Student: The target is the UPF0145 protein GX808_05335 from a Syntrophomonadaceae bacterium.

Target sequence: MIITTTQTIENRSIQEYLGLVAGESIMEAHAAKEILNGIANNKDEASEIYKSKMTQARLSAIAEMIAKAEKMGADAIVAIGFNYQVIHDEMLMFATSGTAVKLAESALSM

Starting minibinder sequence: SNESRKQLKESLKLIKDLEKIAEENMKFLEEMEKKAIKEEKKLKKEGDEKKLKKVEAKLRFVRHNKRNAKRIMRRLERIRKRIERELQ

A model of the two together, with the target as the first chain:
């Protein structure tokens, strides 16, 4: 499967638009404070733990989007976007989206 | 012919870069666990029950996050292997 941020794939026509694929992962916006007060020995350790959780959220969202496209029988995901946002001042969401497509046969690309 | 292979190779590089990030995160969790185990042994000898409960909570947290990290790494590995098969 081809995975790209571009809207098109050079020298291959889009045969079919299968639809939107997305992946999301949500983390409590105040998680750093809870980590610092609950389990971390100091502020630097709390920051490292928080970064670890953010990394997992991002990777999970990307993998979810790709898995949905594979289930649809996609040849590629085009126009991939990455986003994060605070929801209601309490949640941080990592989101990714793209368009799952089928590509025309590449035999004409010589 | 080779244009499709180039684009697949770029996608493969992306997945490999994500796998590297996941491995670095696992290494962090493993080191945190090792340090917490050493701290737990020390606190058991000292008899400080309040500090011992806190380090036990840290160990449960780290182990939970290690399981999640392993699941993510397995998903990325499956995606990488599929792209590698497409390149054959």
């Amino acid at each position: 499967m081809i995975i790209t941020t571009t809207q098109t794939i050079e020298n291959r026509s889009i045969q079919e638009y299968l639809g939107l694929v997305a992946g999301e992962s949500i983390m409590e916006a105040h998680a750093a404070k809870e980590i610092l007060n609950g389990i971390a020995n100091n502020k630097d350790e709390a920051s490292e733990i928080y970064k670890s959780k953010m990394t997992q959220a991002r990777l999970s969202a990307i993998a979810e989007m790709i898995a949905k496209a594979e289930k649809m029988g996609a040849d590629a995901i085009v126009a991939i976007g990455f986003n994060y946002q605070v929801i209601h001042d309490e949640m941080l969401m990592f989101a990714t989206s793209g368009t799952a497509v089928k590509l025309a046969e590449s035999a004409l690309s010589m | 012919s080779n244009e499709s292979r180039k684009q697949l190779k770029e996608s493969l590089k992306l997945i490999k870069d994500l796998e590297k990030i996941a491995e670095e995160n696992m290494k962090f969790l493993e080191e945190m666990e090792k340090k917490a185990i050493k701290e737990e042994k020390k606190l058991k000898k000292e008899g400080d029950e309040k500090k011992l409960k806190k380090v036990e909570a840290k160990l449960r947290f780290v182990r939970h996050n290690k399981r999640n990290a392993k699941r993510i790494m397995r998903r990325l590995e499956r995606i990488r292997k599929r792209i590698e098969r497409e390149l054959q």

Tutor: All structures and binding outcomes here are computed predictions, not measurements.

Student: What does the binder mutation I72Y do?

Tutor: It is strongly disfavored by the calculation. Ile72, in the binder's second helix, rests against target Gln56, Leu59 and Ser60, whereas tyrosine keeps only Ser60. The binder also loses its hold on target Met1 and Glu70, so the long ring may be disturbing how the helix sits.

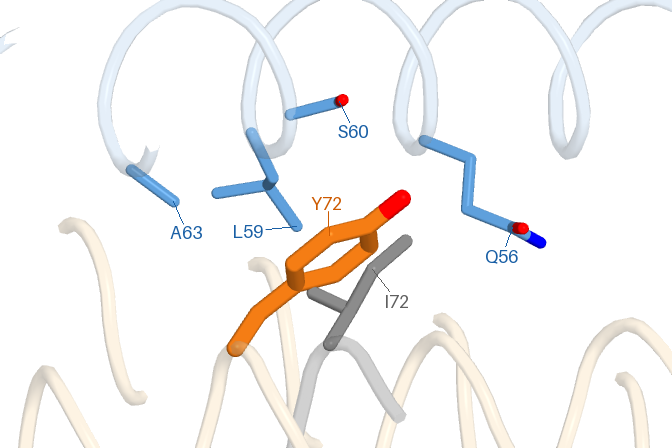
I72Y beside target Gln56, Leu59, Ser60 and Ala63, with the old side chain gray, the new one orange and target residues blue. Throughout, dashed lines are the polar contacts of just the one model drawn; the text goes by what most predictions agree on, which may be fewer bonds.

Student: And S4Y, near the start of the first helix?

Tutor: The modelled interaction gets weaker. Ser4 hydrogen-bonds to target Arg12. Tyrosine lies against Arg12 and the target's Ile2 but gives up that bond, which the extra surface apparently cannot repay.

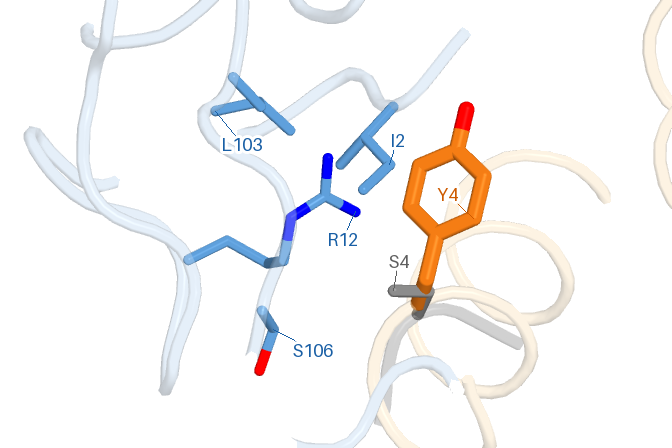
S4Y with target Ile2, Arg12, Leu103 and Ser106.

Student: How about S4A, F28V and I83L together?

Tutor: That candidate is far inferior by the score. Ala4 lets go of target Arg12. Phe28, in the first helix, spans target Glu48, Ile49 and Ser52, but the shorter valine reaches only Glu48. Leu83 sits more snugly against target Met1. Either loss could be responsible.

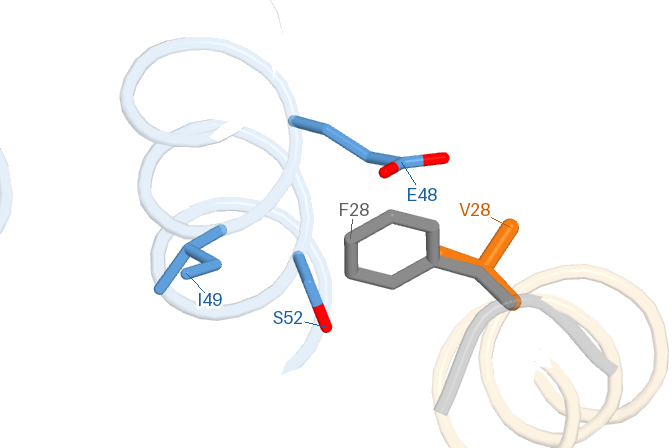
F28V with target Glu48, Ile49 and Ser52.

Student: What happens with S4L, L18F and M32G, all in the first helix?

Tutor: The modelled interaction gets much weaker. Phe18 keeps leucine's contacts with target Leu59 and Ile62 and adds Phe82. However, Leu4 trades the bond to target Arg12 for contact with Ile2, and Gly32 leaves target Ile49. Glycine also tends to loosen helices, so the blame cannot be assigned.

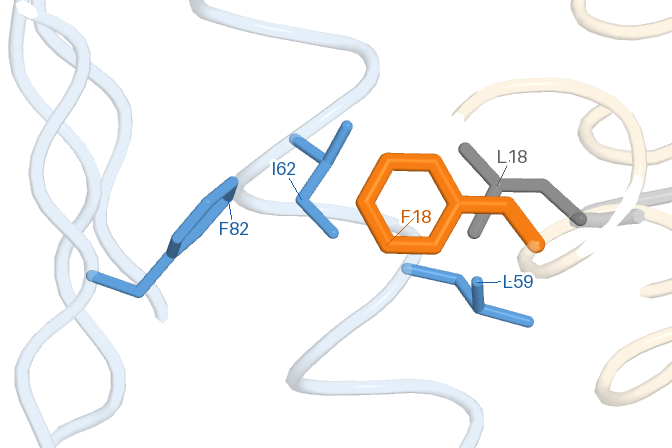
L18F with target Leu59, Ile62 and Phe82.

Student: What about L18Y, N65H and E86M?

Tutor: The calculation disfavors them. Tyr18 still meets target Leu59 and Ile62. In the second helix, His65 keeps asparagine's bond to target Gln56, adds one to Ser52 and touches Lys53. Met86 leans on target Met1 but loses glutamate's bond to its backbone. That loss, or tyrosine's hydroxyl in greasy surroundings, may outweigh the gains.

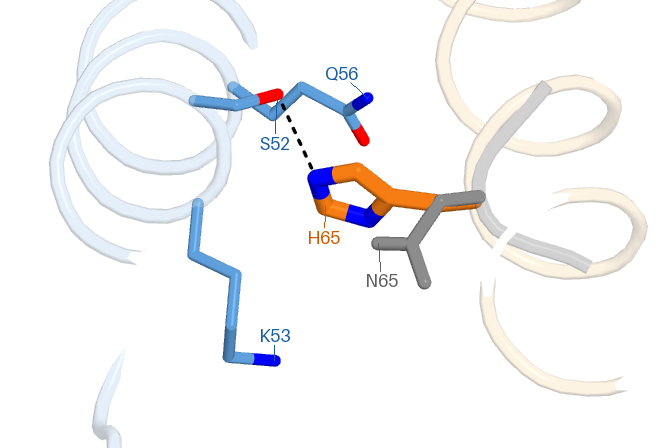
N65H with target Ser52, Lys53 and Gln56.

Student: Suppose we combine L18P, F61W and R82E.

Tutor: The combination is heavily disfavored by the calculation. Pro18 only grazes target Leu59 and Ile62, and proline in mid-helix breaks backbone hydrogen bonding, making it a natural suspect. Trp61 keeps target Ile39 and Ile49 but loses Lys53. Glu82 abandons target Glu70, whose charge it now shares.

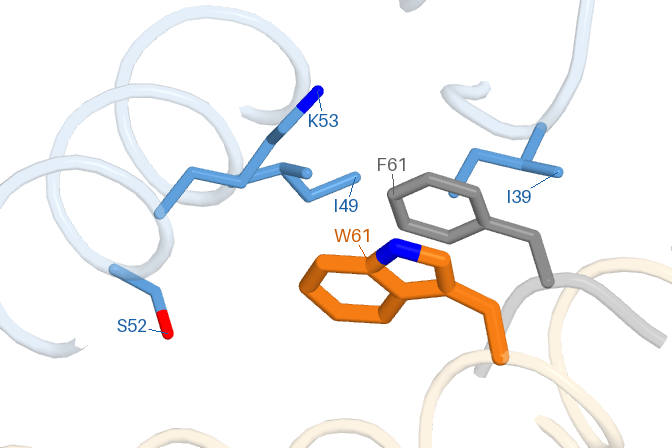
F61W with target Ile39, Ile49, Ser52 and Lys53.

Student: What does Q7Y give?

Tutor: The modelled interaction gets stronger. Gln7, in the first helix, lies against target Ile2 and Ile9, and tyrosine keeps both while reaching Thr4. A flat ring probably covers these nonpolar side chains better than a flexible amide does. Binder Leu8 slips off target Met1, but Q7Y is carried forward into the working design.

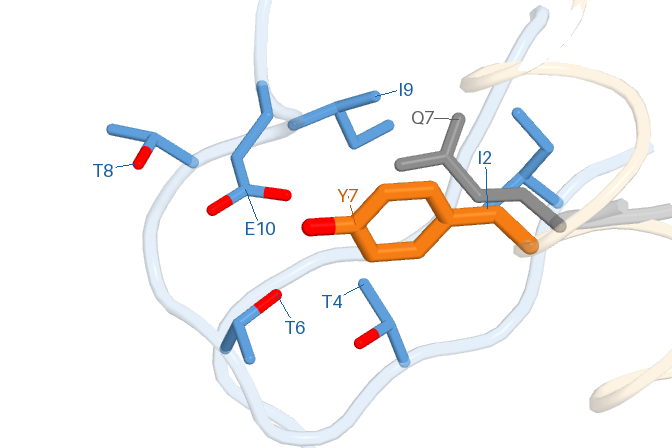
Q7Y with target Ile2, Thr4, Thr6, Thr8, Ile9 and Glu10.

Student: And N25D on that background?

Tutor: The score is essentially unchanged. Asn25, in the first helix, bonds to target Ser52 and touches Thr55, while aspartate bonds to Ser52 and Gln56. Binder Asn65 loses its side-chain bond to Gln56, so the network seems merely rearranged. Asn25 stays.

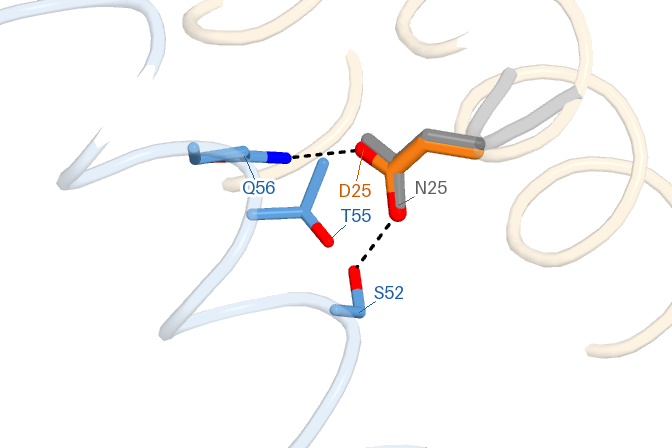
N25D with target Ser52, Thr55 and Gln56.

Student: How do L14W, N65L and M73K fare?

Tutor: This candidate is superior by the score. Leu14, in the first helix, only brushes target Ile3, whereas tryptophan bridges Ile3, Ile62 and Phe82, a hydrophobic patch suited to a large ring. Leu65 gives up asparagine's side-chain bond but lies along target Lys53 and Gln56, with a backbone bond to the latter. Position 73 has no lasting target contact either way. Better nonpolar coverage is a plausible cause, though no mutation is isolated. All three join the working design.

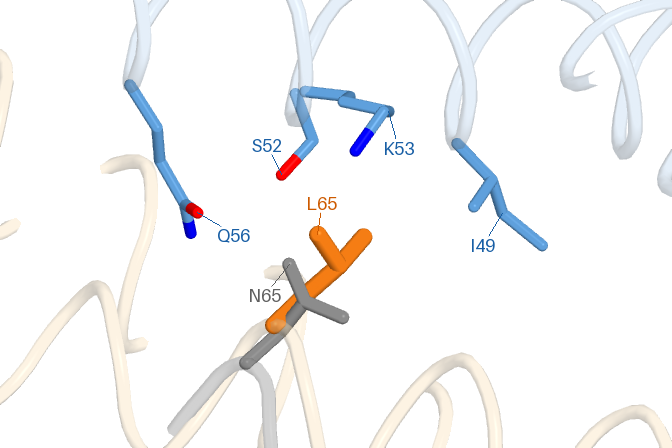
N65L with target Ile49, Ser52, Lys53 and Gln56.

Student: What about A22Y, in the first helix?

Tutor: It is far inferior to the working design by the score. Alanine and tyrosine alike just skim target Leu59, while binder Leu8 and Ala57 lose target Met1 and Ile39, respectively. The contacts hardly explain so large a drop; the ring may simply lack room.

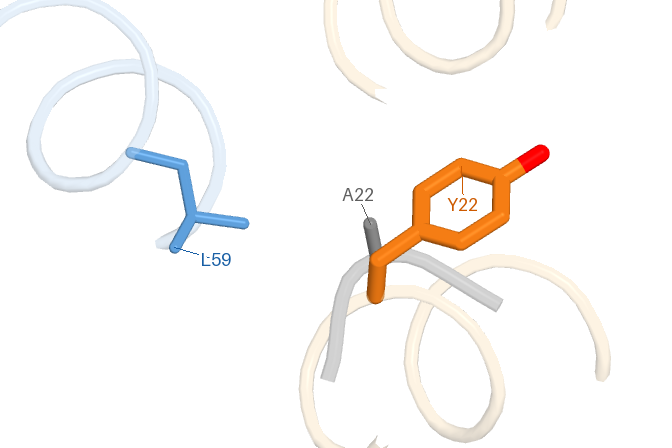
A22Y with target Leu59.

Student: Then S4T, F61V and R75A?

Tutor: The modelled interaction holds about level, and the working design stands. Thr4 preserves the bond to target Arg12, as another small hydroxyl residue might. Phe61 now covers target Ile35, Leu36, Ile39 and Ile49, but valine retains only Ile39, and Ala75 nearly leaves target Ala63. Those contacts may be dispensable, unless the mutations offset one another.

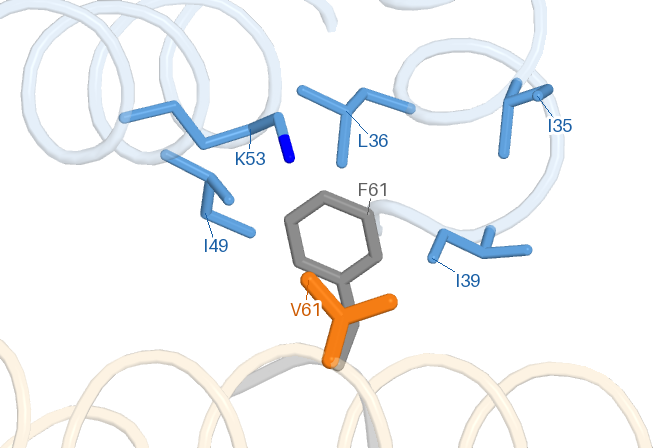
F61V with target Ile35, Leu36, Ile39, Ile49 and Lys53.

Student: Does L8I matter?

Tutor: The calculation has no real preference, so Leu8 remains. In the first helix, leucine touches target Met1 and Ile2, while isoleucine keeps only Ile2. The Met1 contact looks minor, since Q7Y also loses it.

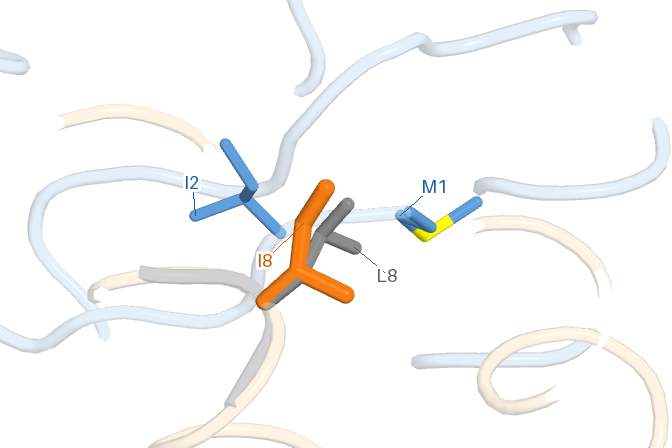
L8I with target Met1 and Ile2.

Student: What does N25D do now that Trp14, Leu65 and Lys73 are present?

Tutor: Again the score hardly moves, and asparagine stays. Here Asn25 already bonds to target Ser52 and Gln56. Aspartate does the same and sits closer to Ser52, so either small polar side chain seems to serve.

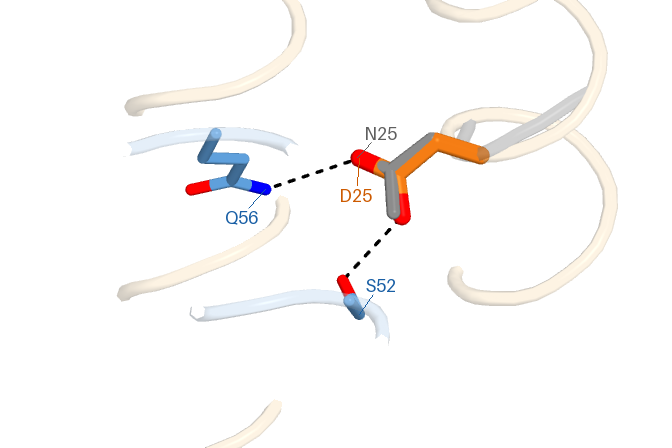
N25D with target Ser52 and Gln56.

Student: And M32R?

Tutor: It is neither favored nor disfavored by the calculation. Met32 lies against target Glu45 and Ile49; arginine forms a salt bridge with Glu45 but leaves Ile49. Charge pairs often gain little when water competes for them, which may explain the even trade. Met32 is retained.

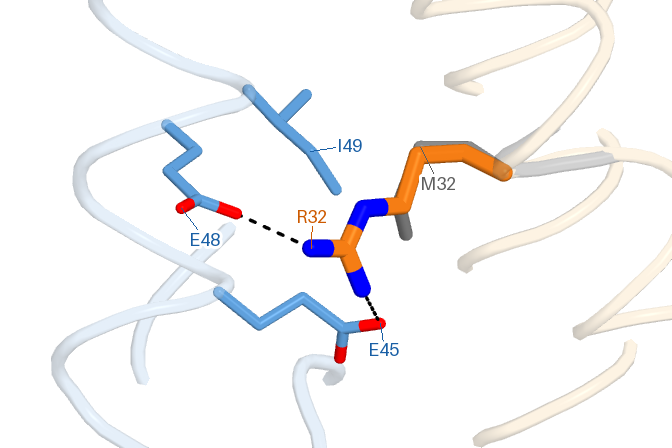
M32R with target Glu45, Glu48 and Ile49.

Student: How about F28K, L65F and I72T?

Tutor: Together they make the modelled interaction weaker. Lys28 pairs with target Glu48 but loses phenylalanine's cover of Ile49 and Ser52. Phe65 adds contact with target Ser52 but drops the backbone bond to Gln56. Thr72 keeps target Leu59 and hydrogen-bonds to Gln56 instead of resting on it. Polar bonds may be poor substitutes for nonpolar surface here, though the effects are entangled.

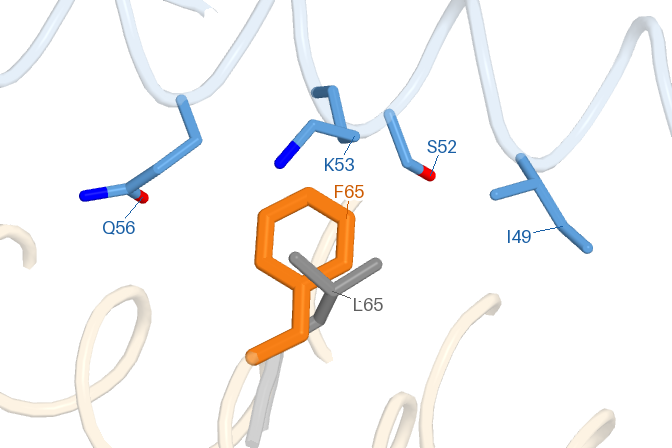
L65F with target Ile49, Ser52, Lys53 and Gln56.

Student: What comes of M32A, A69I and R82Q?

Tutor: The score stays about the same, and none is kept. Ala32 leaves target Glu45 and Ile49, and Gln82 loses arginine's salt bridge to target Glu70. Ile69, in the second helix, settles against target Gln56, which alanine only grazes. Either that compensates or the lost contacts contribute little.

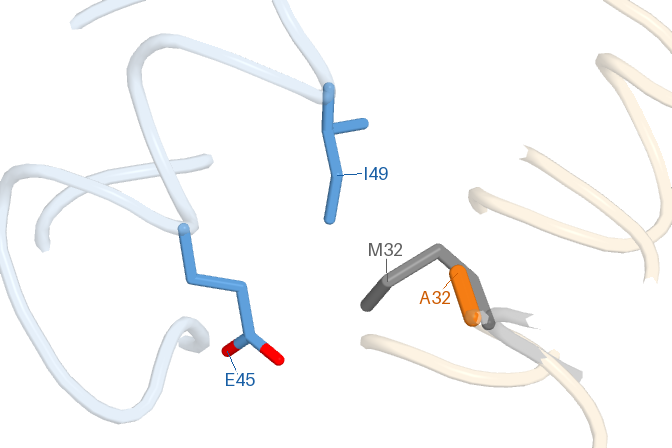
M32A with target Glu45 and Ile49.

Student: And I15F, N25L and R75I?

Tutor: The calculation strongly disfavors this candidate. Phe15, in the first helix, keeps target Ile3 and adds Ile66, while Ile75 scarcely reaches target Ala63. Leu25 lies against target Ser52 and Gln56 but cannot replace asparagine's hydrogen bonds. Binder Ser4 and Tyr7 also lose their bonds to target Arg12 and the Glu10 backbone. Unsatisfied polar groups or crowding by the ring could be responsible.

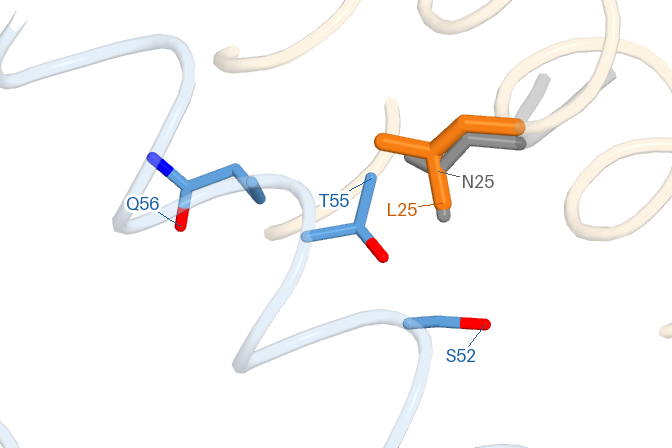
N25L with target Ser52, Thr55 and Gln56.

Student: Which design comes out best overall?

Tutor: The working design with Q7Y, L14W, N65L and M73K. It is far superior to the start by the score, and its interface is confidently predicted.

Final sequence: SNESRKYLKESLKWIKDLEKIAEENMKFLEEMEKKAIKEEKKLKKEGDEKKLKKVEAKLRFVRHLKRNAKRIKRRLERIRKRIERELQ

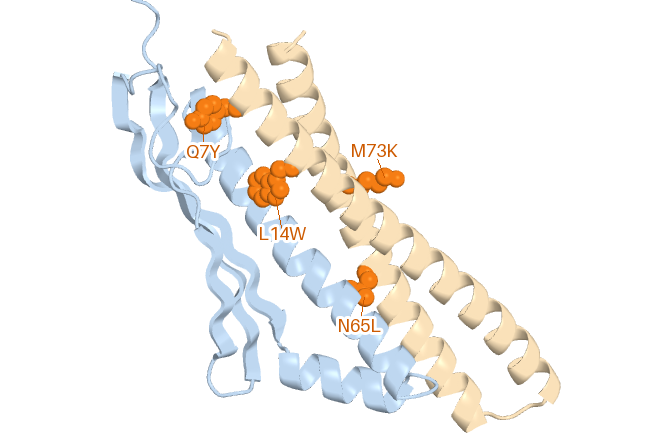
The final complex, with the target pale blue, the binder pale orange and side chains that differ from the start as orange spheres.

Student: So what does this target want from a binder?

Tutor: The predictions favor broad nonpolar coverage, particularly near the start of the target chain. Binder position 7 does well with an aromatic ring over target Ile2 and Ile9. Trp14 against target Ile3, Ile62 and Phe82, and Leu65 along target Lys53 and Gln56, are favored as part of a group. Ile72 and Leu18 around target Leu59, and Phe28 over target Ile49, are worth keeping, although the evidence for 18 and 28 comes only from combined mutations.

Among the binder's polar positions, the calculation appears to prefer a small hydroxyl residue at 4, bonding to target Arg12, and asparagine or aspartate at 25, bonding to target Ser52 and Gln56. Positions 8, 32, 61, 75 and 82 tolerate some substitutions, and a new salt bridge from 32 brings no predicted gain.

The predictions argue against tyrosine at 4, 22 or 72, and, less directly, against proline or glycine within the first helix. Extra bulk seems to pay where it finds hydrophobic target surface without crowding its neighbors or displacing useful hydrogen bonds.